The target is the 70 kDa antigen from Phocoenobacter uteri.

Target sequence: MLGEIIEVCNYGYHVELSTDVVGLVHKSEITYFDRKPKTENYYKKGDKINVKLLKFNEQRVDLSIKQVEPNPYDIFIEQNQVGDVLNGVISNCVKFGYFVELVKGVEGLAHIKSNMNTQFNQGDRVSVEILSINNKKIALKVLK

Starting minibinder sequence: MMSPPARMMYKLALLLLKQGVAKNLRAAARFLKRAAKTDPSMAKAYRKFQKVLAEEEKQNGSHQ

Backbone model:
């Protein structure tokens, strides 16, 4: 459904759906592609946006921008399974391993122990095997 | 006169009817029906919404 942003706050957007019908898009509902979005970086007062109704009661109407589209994780886990070998890109290097982007909006984690002394840099293309999929978390093994 | 929350819920139900998403419409109808049992303003909102649904069904039943 279409709405108009009438207020930008640090926690989200107030969105008018119709006269006297105002809902909230929480900042976590802006996009699948940013874990810590800042509301001022995405939309401003007066912007017209498509939203999905999440829930409501007498007090408020909860909306989503990102859920107008399917969650990329849900698509990915329907099309892939444990043992699959995929190409990915190192998206972040951390103390305990590597985050690997498999498709846009879908990451897995390869622990360093699973890769036996191999070193990678952000942006490196790698081949990975899916070790587990639990609660939208994907464990990986880097193969090269 | 409907309370502000009842007016908002009625207008939301009209929006959901226009959108045509059956899940959301059923949720709104169930909420209004339940709230109507204890809140006279919600009861008025529910009755107004039921009249709109009945009129919509007559129009749709005539066209195919």
């Amino acid at each position: 459904m279409l709405g108009e942003i009438i207020e930008v706050c640090n926690y989200g957007y107030h969105v008018e759906l119709s006269t006297d019908v105002v809902g909230l898009v929480h900042k976590s509902e802006i996009t699948y592609f940013d874990r810590k979005p800042k509301t001022e970086n995405y939309y401003k007062k007066g912007d017209k946006i498509n939203v999905k109704l999440l829930k409501f009661n007498e007090q408020r109407v909860d909306l989503s921008i990102k859920q107008v589209e399917p969650n990329p994780y849900d698509i990915f886990i329907e099309q892939n399974q444990v043992g699959d070998v995929l190409n990915g890109v190192i998206s972040n290097c951390v103390k305990f391993g590597y985050f690997v982007e498999l498709v846009k909006g879908v990451e897995g984690l390869a622990h360093i122990k699973s890769n036996m002394n191999t070193q990678f840099n952000q942006g490196d293309r790698v081949s990975v095997e899916i070790l587990s999929i639990n609660n939208k978390k994907i464990a990986l093994k880097v193969l090269k | 006169m409907m309370s502000p929350p009842a007016r908002m819920m009625y207008k939301l139900a009209l929006l959901l009817l226009k959108q045509g998403v059956a899940k959301n419409l059923r949720a709104a109808a169930r909420f209004l029906k339940r709230a109507a049992k204890t809140d006279p303003s919600m009861a008025k909102a529910y009755r107004k919404f039921q009249k709109v649904l009945a009129e919509e069904e007559k129009q749709n039943g005539s066209h195919q």

All structures and binding outcomes described here are computed predictions, and none has been measured.

Round 1 swaps Met42Arg in the binder's third helix, and the variant ranks lower than its parent, the starting design. Met42 rests against target Glu58. Arginine could in principle pair with that acid, but the variant has no reliably modelled placement, so a nearby opposite charge seems insufficient here.

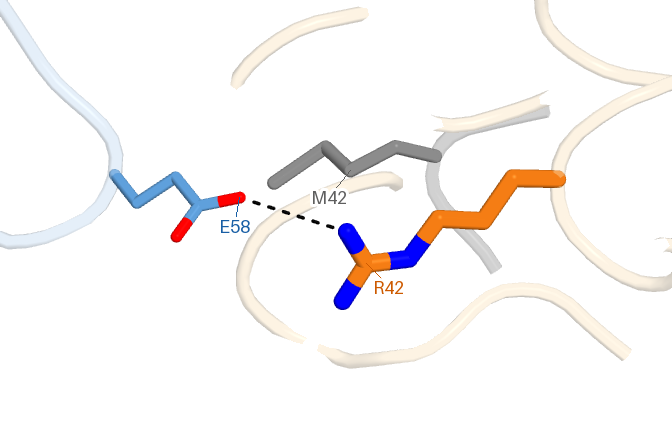
Met42Arg beside target Glu58, with the old side chain in gray, the new one in orange and the target in blue. These views use one predicted model apiece and draw its polar contacts as dashes; some don't hold up in repeat predictions, and the text doesn't count them.

Round 2 tries Gln19Met in the first helix, and the modelled interface deteriorates. Gln19 lies against target Met1, whereas with methionine the binder's position becomes uncertain. This site may prefer a polar amide to a greasy side chain.

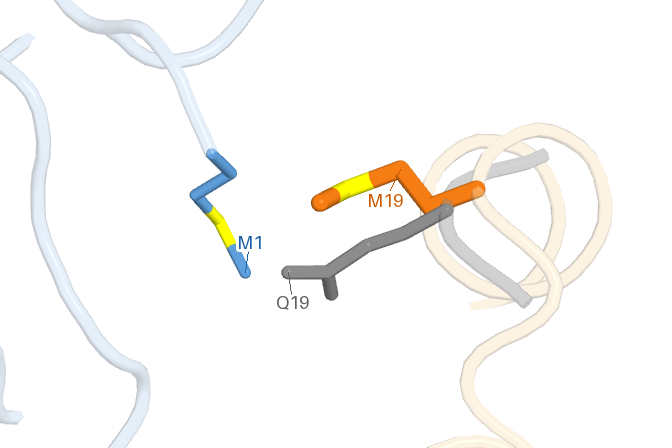
Gln19Met next to target Met1.

Round 3 pairs Leu12Glu in the first helix with Ala28Met in the second, and ranks far lower. In the parent, Leu12 contacts target Val21 and Phe56, while Ala28 only grazes Phe56. No dependable complex emerges for the variant. Burying a carboxylate against hydrophobic residues is a likely cost, though the added bulk at position 28 could also contribute.

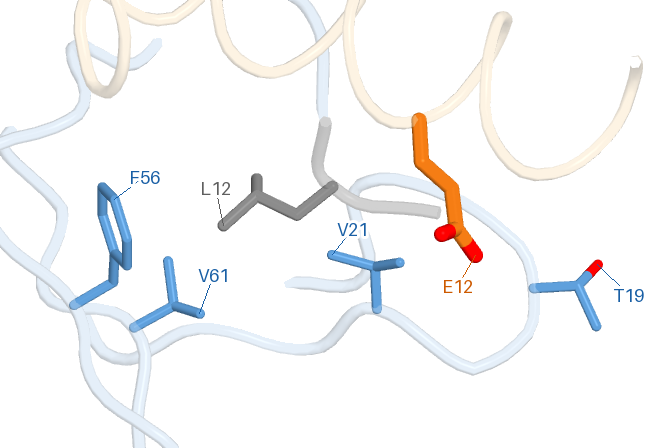
Leu12Glu, laid onto the parent's pose, among target Thr19, Val21, Phe56 and Val61.

In round 4, Leu15Arg is predicted to diminish binding sharply. From the first helix, Leu15 covers the target's strand residues Leu17, Ser18 and Val21. With arginine the docking is unresolved, probably because a long, charged side chain fits this largely nonpolar patch poorly.

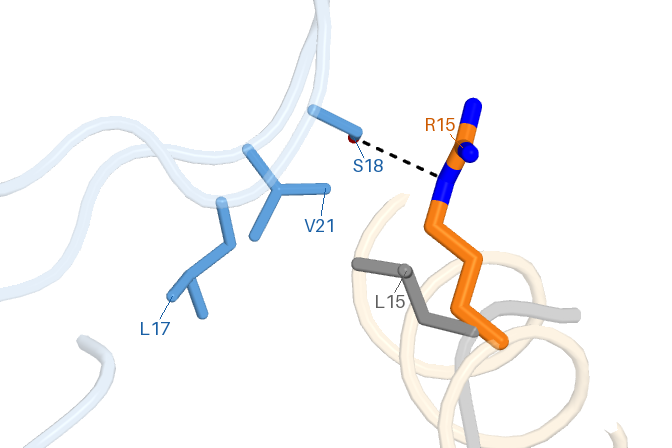
Leu15Arg facing target Leu17, Ser18 and Val21.

Round 5 combines Arg7Gln and Met9Gln in the first helix, and the modelled interface deteriorates badly. Arg7 forms a salt bridge with target Asp20 in the parent, and Met9 leans on target Phe56. The glutamines remove a charge and a hydrophobic surface at once, leaving no trustworthy pose and no way to divide the blame.

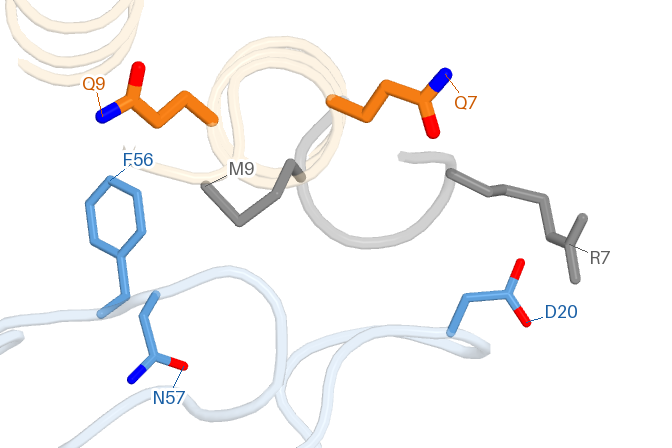
Met9Gln and Arg7Gln with target Asp20, Phe56 and Asn57.

Round 6 combines Ala28Val and Ala35Lys in the second helix, and the modelled interface improves greatly. Where Ala28 hardly reaches target Phe56, valine packs against it. Ala35 has no lasting contact, but lysine forms a salt bridge with Glu58 in a target loop. Binder Met8 also trades target Val61 for Glu58 and Gln59. Fuller packing and the new charge pair are both plausible contributors, although neither swap is tested alone. This variant becomes the parent.

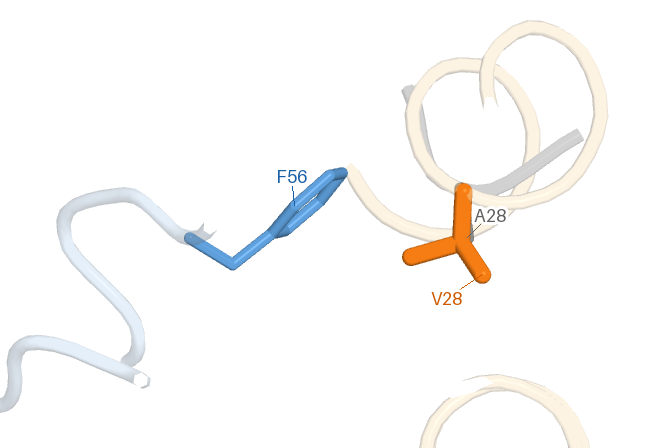
Ala28Val beside target Phe56.

Round 7 introduces Lys11Gly in the first helix and Ala29Met in the second, and ranks far below the new parent. Lys11 hydrogen-bonds to the backbone of target Thr19 and pairs with Asp20, while glycine merely brushes target Val21. Position 29 makes no steady contact in either form. The binder shifts, gaining contacts with target Lys55 and between its Leu32 and target Phe56. Meanwhile its Leu16 and Asn24 leave target Leu53, and its Ala27 leaves Phe56. This round alone cannot say which swap is responsible.

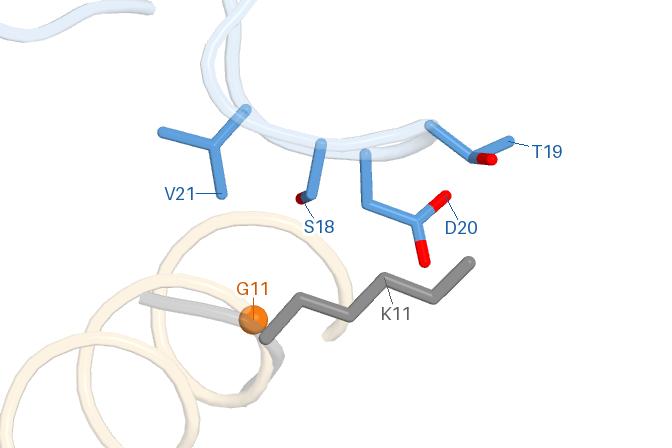
Lys11Gly near target Ser18, Thr19, Asp20 and Val21.

Arg7Glu, in round 8, is predicted to diminish binding. The salt bridge to target Asp20 disappears, Glu7 finds no stable partner, and binder Met8 loses target Val21. Placing one acid near another is probably unfavorable, which argues for a positive charge here.

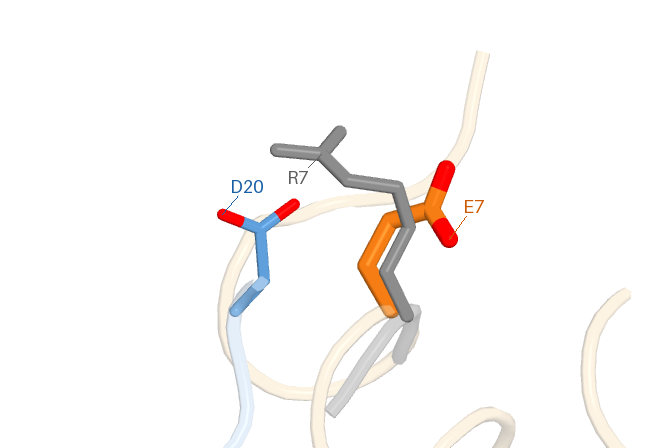
Arg7Glu opposite target Asp20.

Round 9 makes Leu15Val along with Val21Leu in a binder loop, and the design ranks lower. Val15 keeps target Leu17 but loses target Ser18 and Val21. The binder's new Leu21 reaches target Met1, where its valine had no regular contact. The pose moves, rearranging the contacts of binder Met8 and breaking the bridge from Arg7 to target Asp20. The added loop contact apparently does not offset these losses.

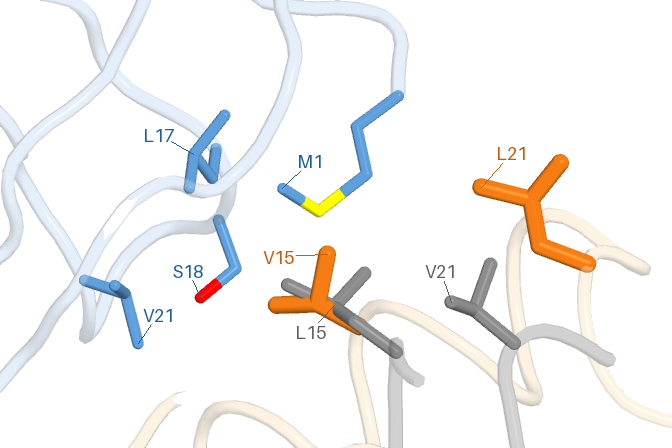
Binder swaps Leu15Val and Val21Leu with target Met1, Leu17, Ser18 and Val21.

Round 10 tests Lys11Gly alone, which is predicted to boost binding. The lysine's links to target Thr19 and Asp20 again give way to a faint touch on target Val21. Binder Met8 leaves that valine and gains target Arg60 and Val61. Removing the lysine may let Met8 settle better, but the contacts do not fully explain why giving up two polar interactions helps. Since round 7 shares this round's parent, its drop points to Ala29Met, at least in combination with glycine. Lys11Gly joins Ala28Val and Ala35Lys in the parent.

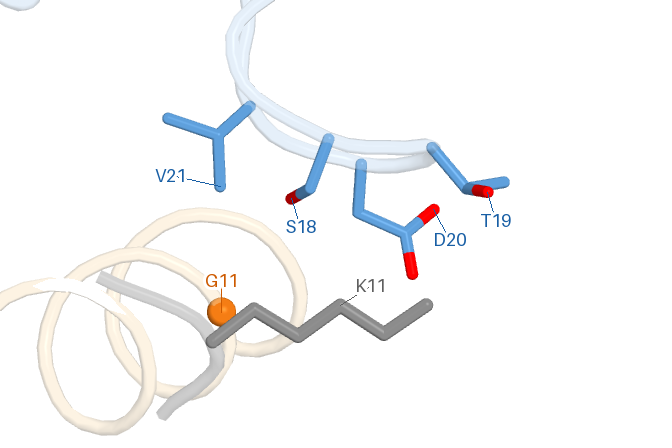
Lys11Gly alongside target Ser18, Thr19, Asp20 and Val21.

With Leu15Val alone in round 11, the modelled interface deteriorates severely. Leucine spans target Leu17, Ser18 and Val21, and the valine variant cannot be placed with confidence. Hydrophobicity by itself seems inadequate: valine is shorter and branches close to the backbone, which also suits a helix less well.

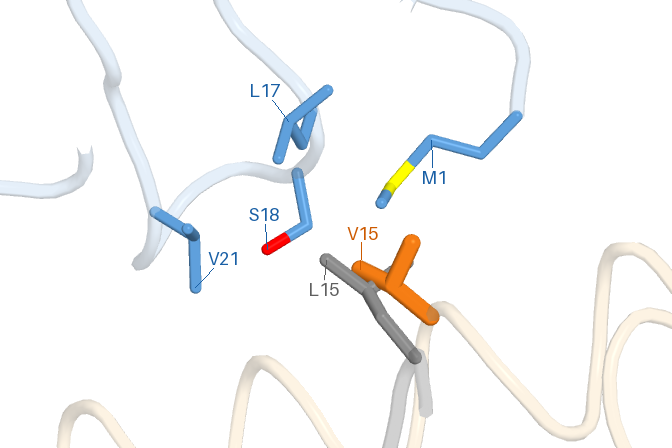
Leu15Val with target Met1, Leu17, Ser18 and Val21.

Round 12 couples Met9Leu with Leu15Val and ranks far lower. Leu9 retains target Phe56 but lacks methionine's contact with Asn57, and Val15 holds only target Leu17. The binder slides toward target Met1 and Leu2, pulling its Leu16 and Asn24 off target Leu53 and its Ala27 off Phe56. Leu15Val is damaging enough alone on this parent, so the effect of Met9Leu remains open.

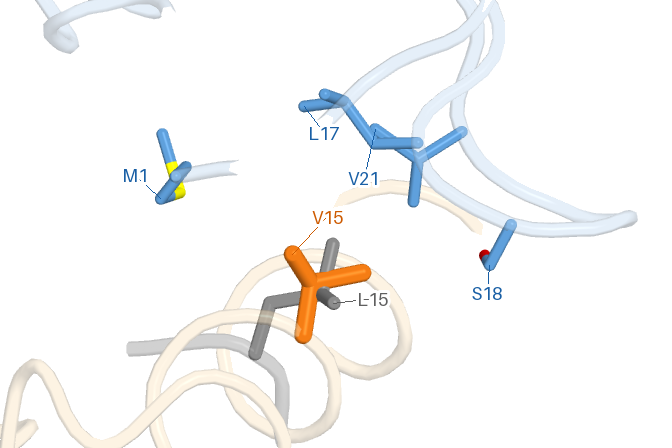
Leu15Val near target Met1, Leu17, Ser18 and Val21.

In round 13, Met8Trp and Phe31Tyr together are predicted to diminish binding greatly. The parent's Met8 lies along target Glu58, Gln59, Arg60 and Val61, and Phe31 on the second helix covers target Phe56, Asn57 and Glu58. The variant has no convincing docked arrangement. A rigid indole may not fit where flexible methionine does, or the tyrosine hydroxyl may be hard to accommodate.

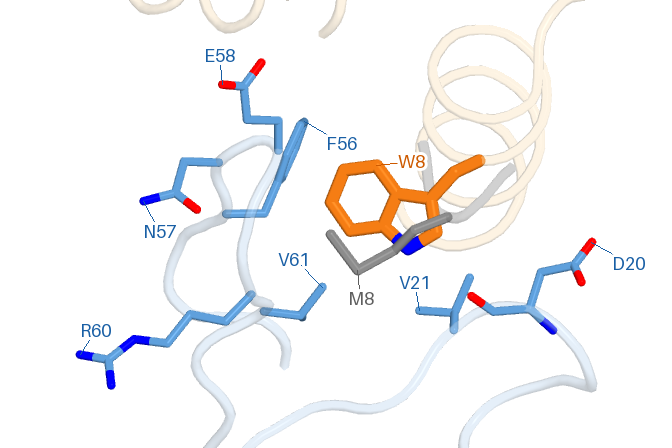
Met8Trp amid target Asp20, Val21, Phe56, Asn57, Glu58, Arg60 and Val61.

Round 14 places Lys23Pro in the second helix, and the variant ranks far lower. Neither residue makes sustained contact with the target, yet the pose changes. Binder Met8, Met9 and Asn24 lose target Glu58, Asn57 and Leu53 respectively, while binder Leu12, Gln19 and Leu32 pick up contacts. Proline restricts the backbone, so it may act indirectly by altering how the helix sits.

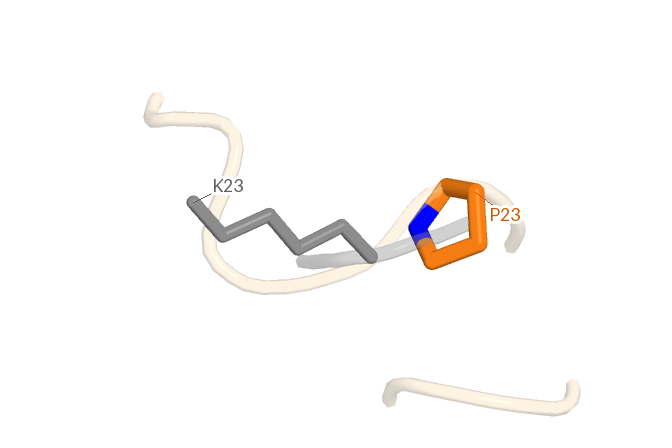
Lys23Pro, with the parent laid onto the new pose and no target residue close enough to draw.

Round 15 brings Leu12Glu together with Leu15Ile, and the modelled interface deteriorates steeply. In the parent, Leu12 sits on target Phe56 and Leu15 on target Leu17, Ser18 and Val21. The variant's binding mode is unresolved. As in round 3, an acid beside the aromatic ring is suspect, but isoleucine shares valine's early branching and could add its own cost.

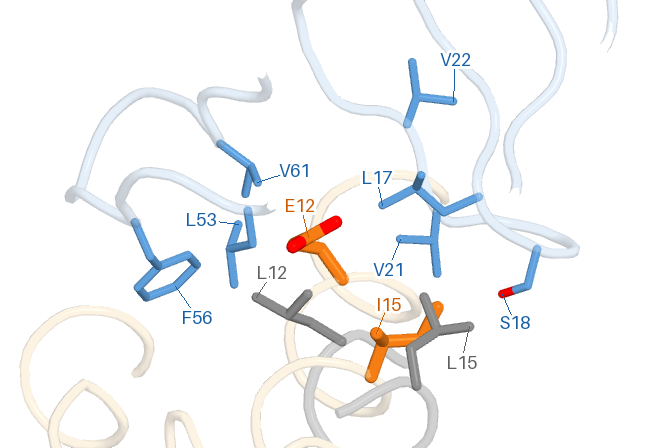
Leu15Ile and Leu12Glu among target Leu17, Ser18, Val21, Val22, Leu53, Phe56 and Val61.

Gln19Asn, in round 16, ranks about level with the parent. Gln19 now only skims target Met1, and asparagine rests more fully against it. Binder Leu12 gains target Leu53 and binder Leu16 gains Met1, but Met9 and Phe31 both lose target Asn57. These changes appear to cancel, and the swap is not kept.

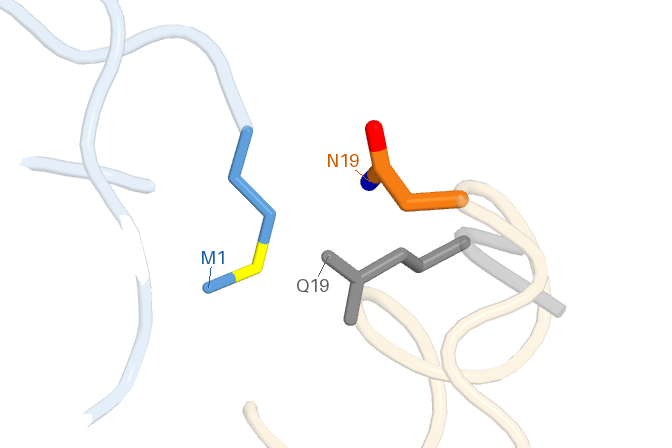
Gln19Asn next to target Met1.

Round 17 tries Arg34Glu in the second helix, leaving predicted binding essentially unchanged. Neither side chain engages the target consistently, which probably explains why the charge reversal is tolerated. The parent stays.

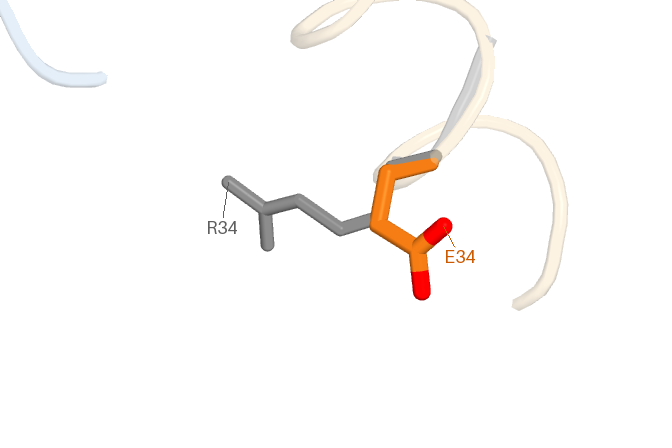
Arg34Glu, with no target residue near enough to show.

Round 18 swaps Gln59Arg in the binder's third helix, and the ranking holds about steady. Both residues lack a persistent target partner, so the extra charge seems to have little to act on. The swap is not carried forward.

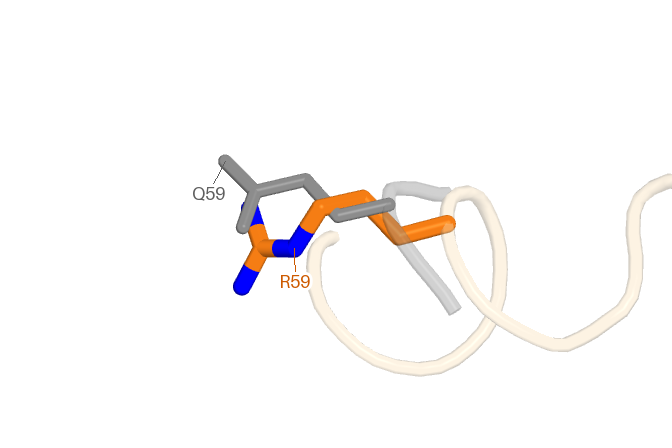
Binder swap Gln59Arg, with no target residue within drawing range.

The best design is the one from round 10, carrying Lys11Gly, Ala28Val and Ala35Lys. It ranks far higher than the start, and its interface is predicted with confidence.

Final sequence: MMSPPARMMYGLALLLLKQGVAKNLRAVARFLKRKAKTDPSMAKAYRKFQKVLAEEEKQNGSHQ

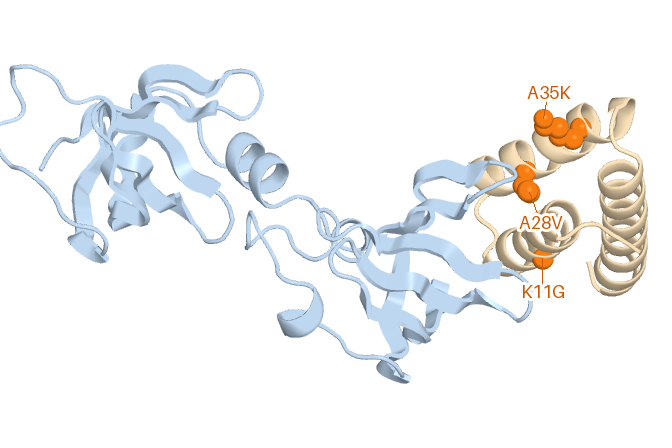
The final complex, with the target in pale blue, the binder in pale orange and side chains that differ from the start as orange spheres.

The predictions favor a binder that surrounds target Phe56 with nonpolar side chains, here Met9, Leu12, Ala27, Val28 and Phe31. Beside this cluster, binder Leu16 and Asn24 cover target Leu53, and flexible Met8 follows the target from Glu58 to Val61. Binder position 15 is best served by leucine, which reaches across target Leu17, Ser18 and Val21. Positive side chains suit the two acidic target loops, with Arg7 meeting Asp20 and Lys35 meeting Glu58, although the benefit of Lys35 is seen only together with Val28. Glycine is preferred to lysine at binder position 11, an amide to methionine at 19, and methionine to arginine at 42.

The same predictions argue against arginine or valine at binder position 15, an acid at 7, proline at 23, and methionine at 29 alongside Gly11. Glutamate at 12, glutamine at 9, isoleucine at 15, tryptophan at 8 and tyrosine at 31 also warrant caution, though each appears only in paired swaps. Binder positions 34 and 59 tolerate the charge changes tried, making them reasonable places to adjust surface charge while preserving the hydrophobic center and its two flanking salt bridges.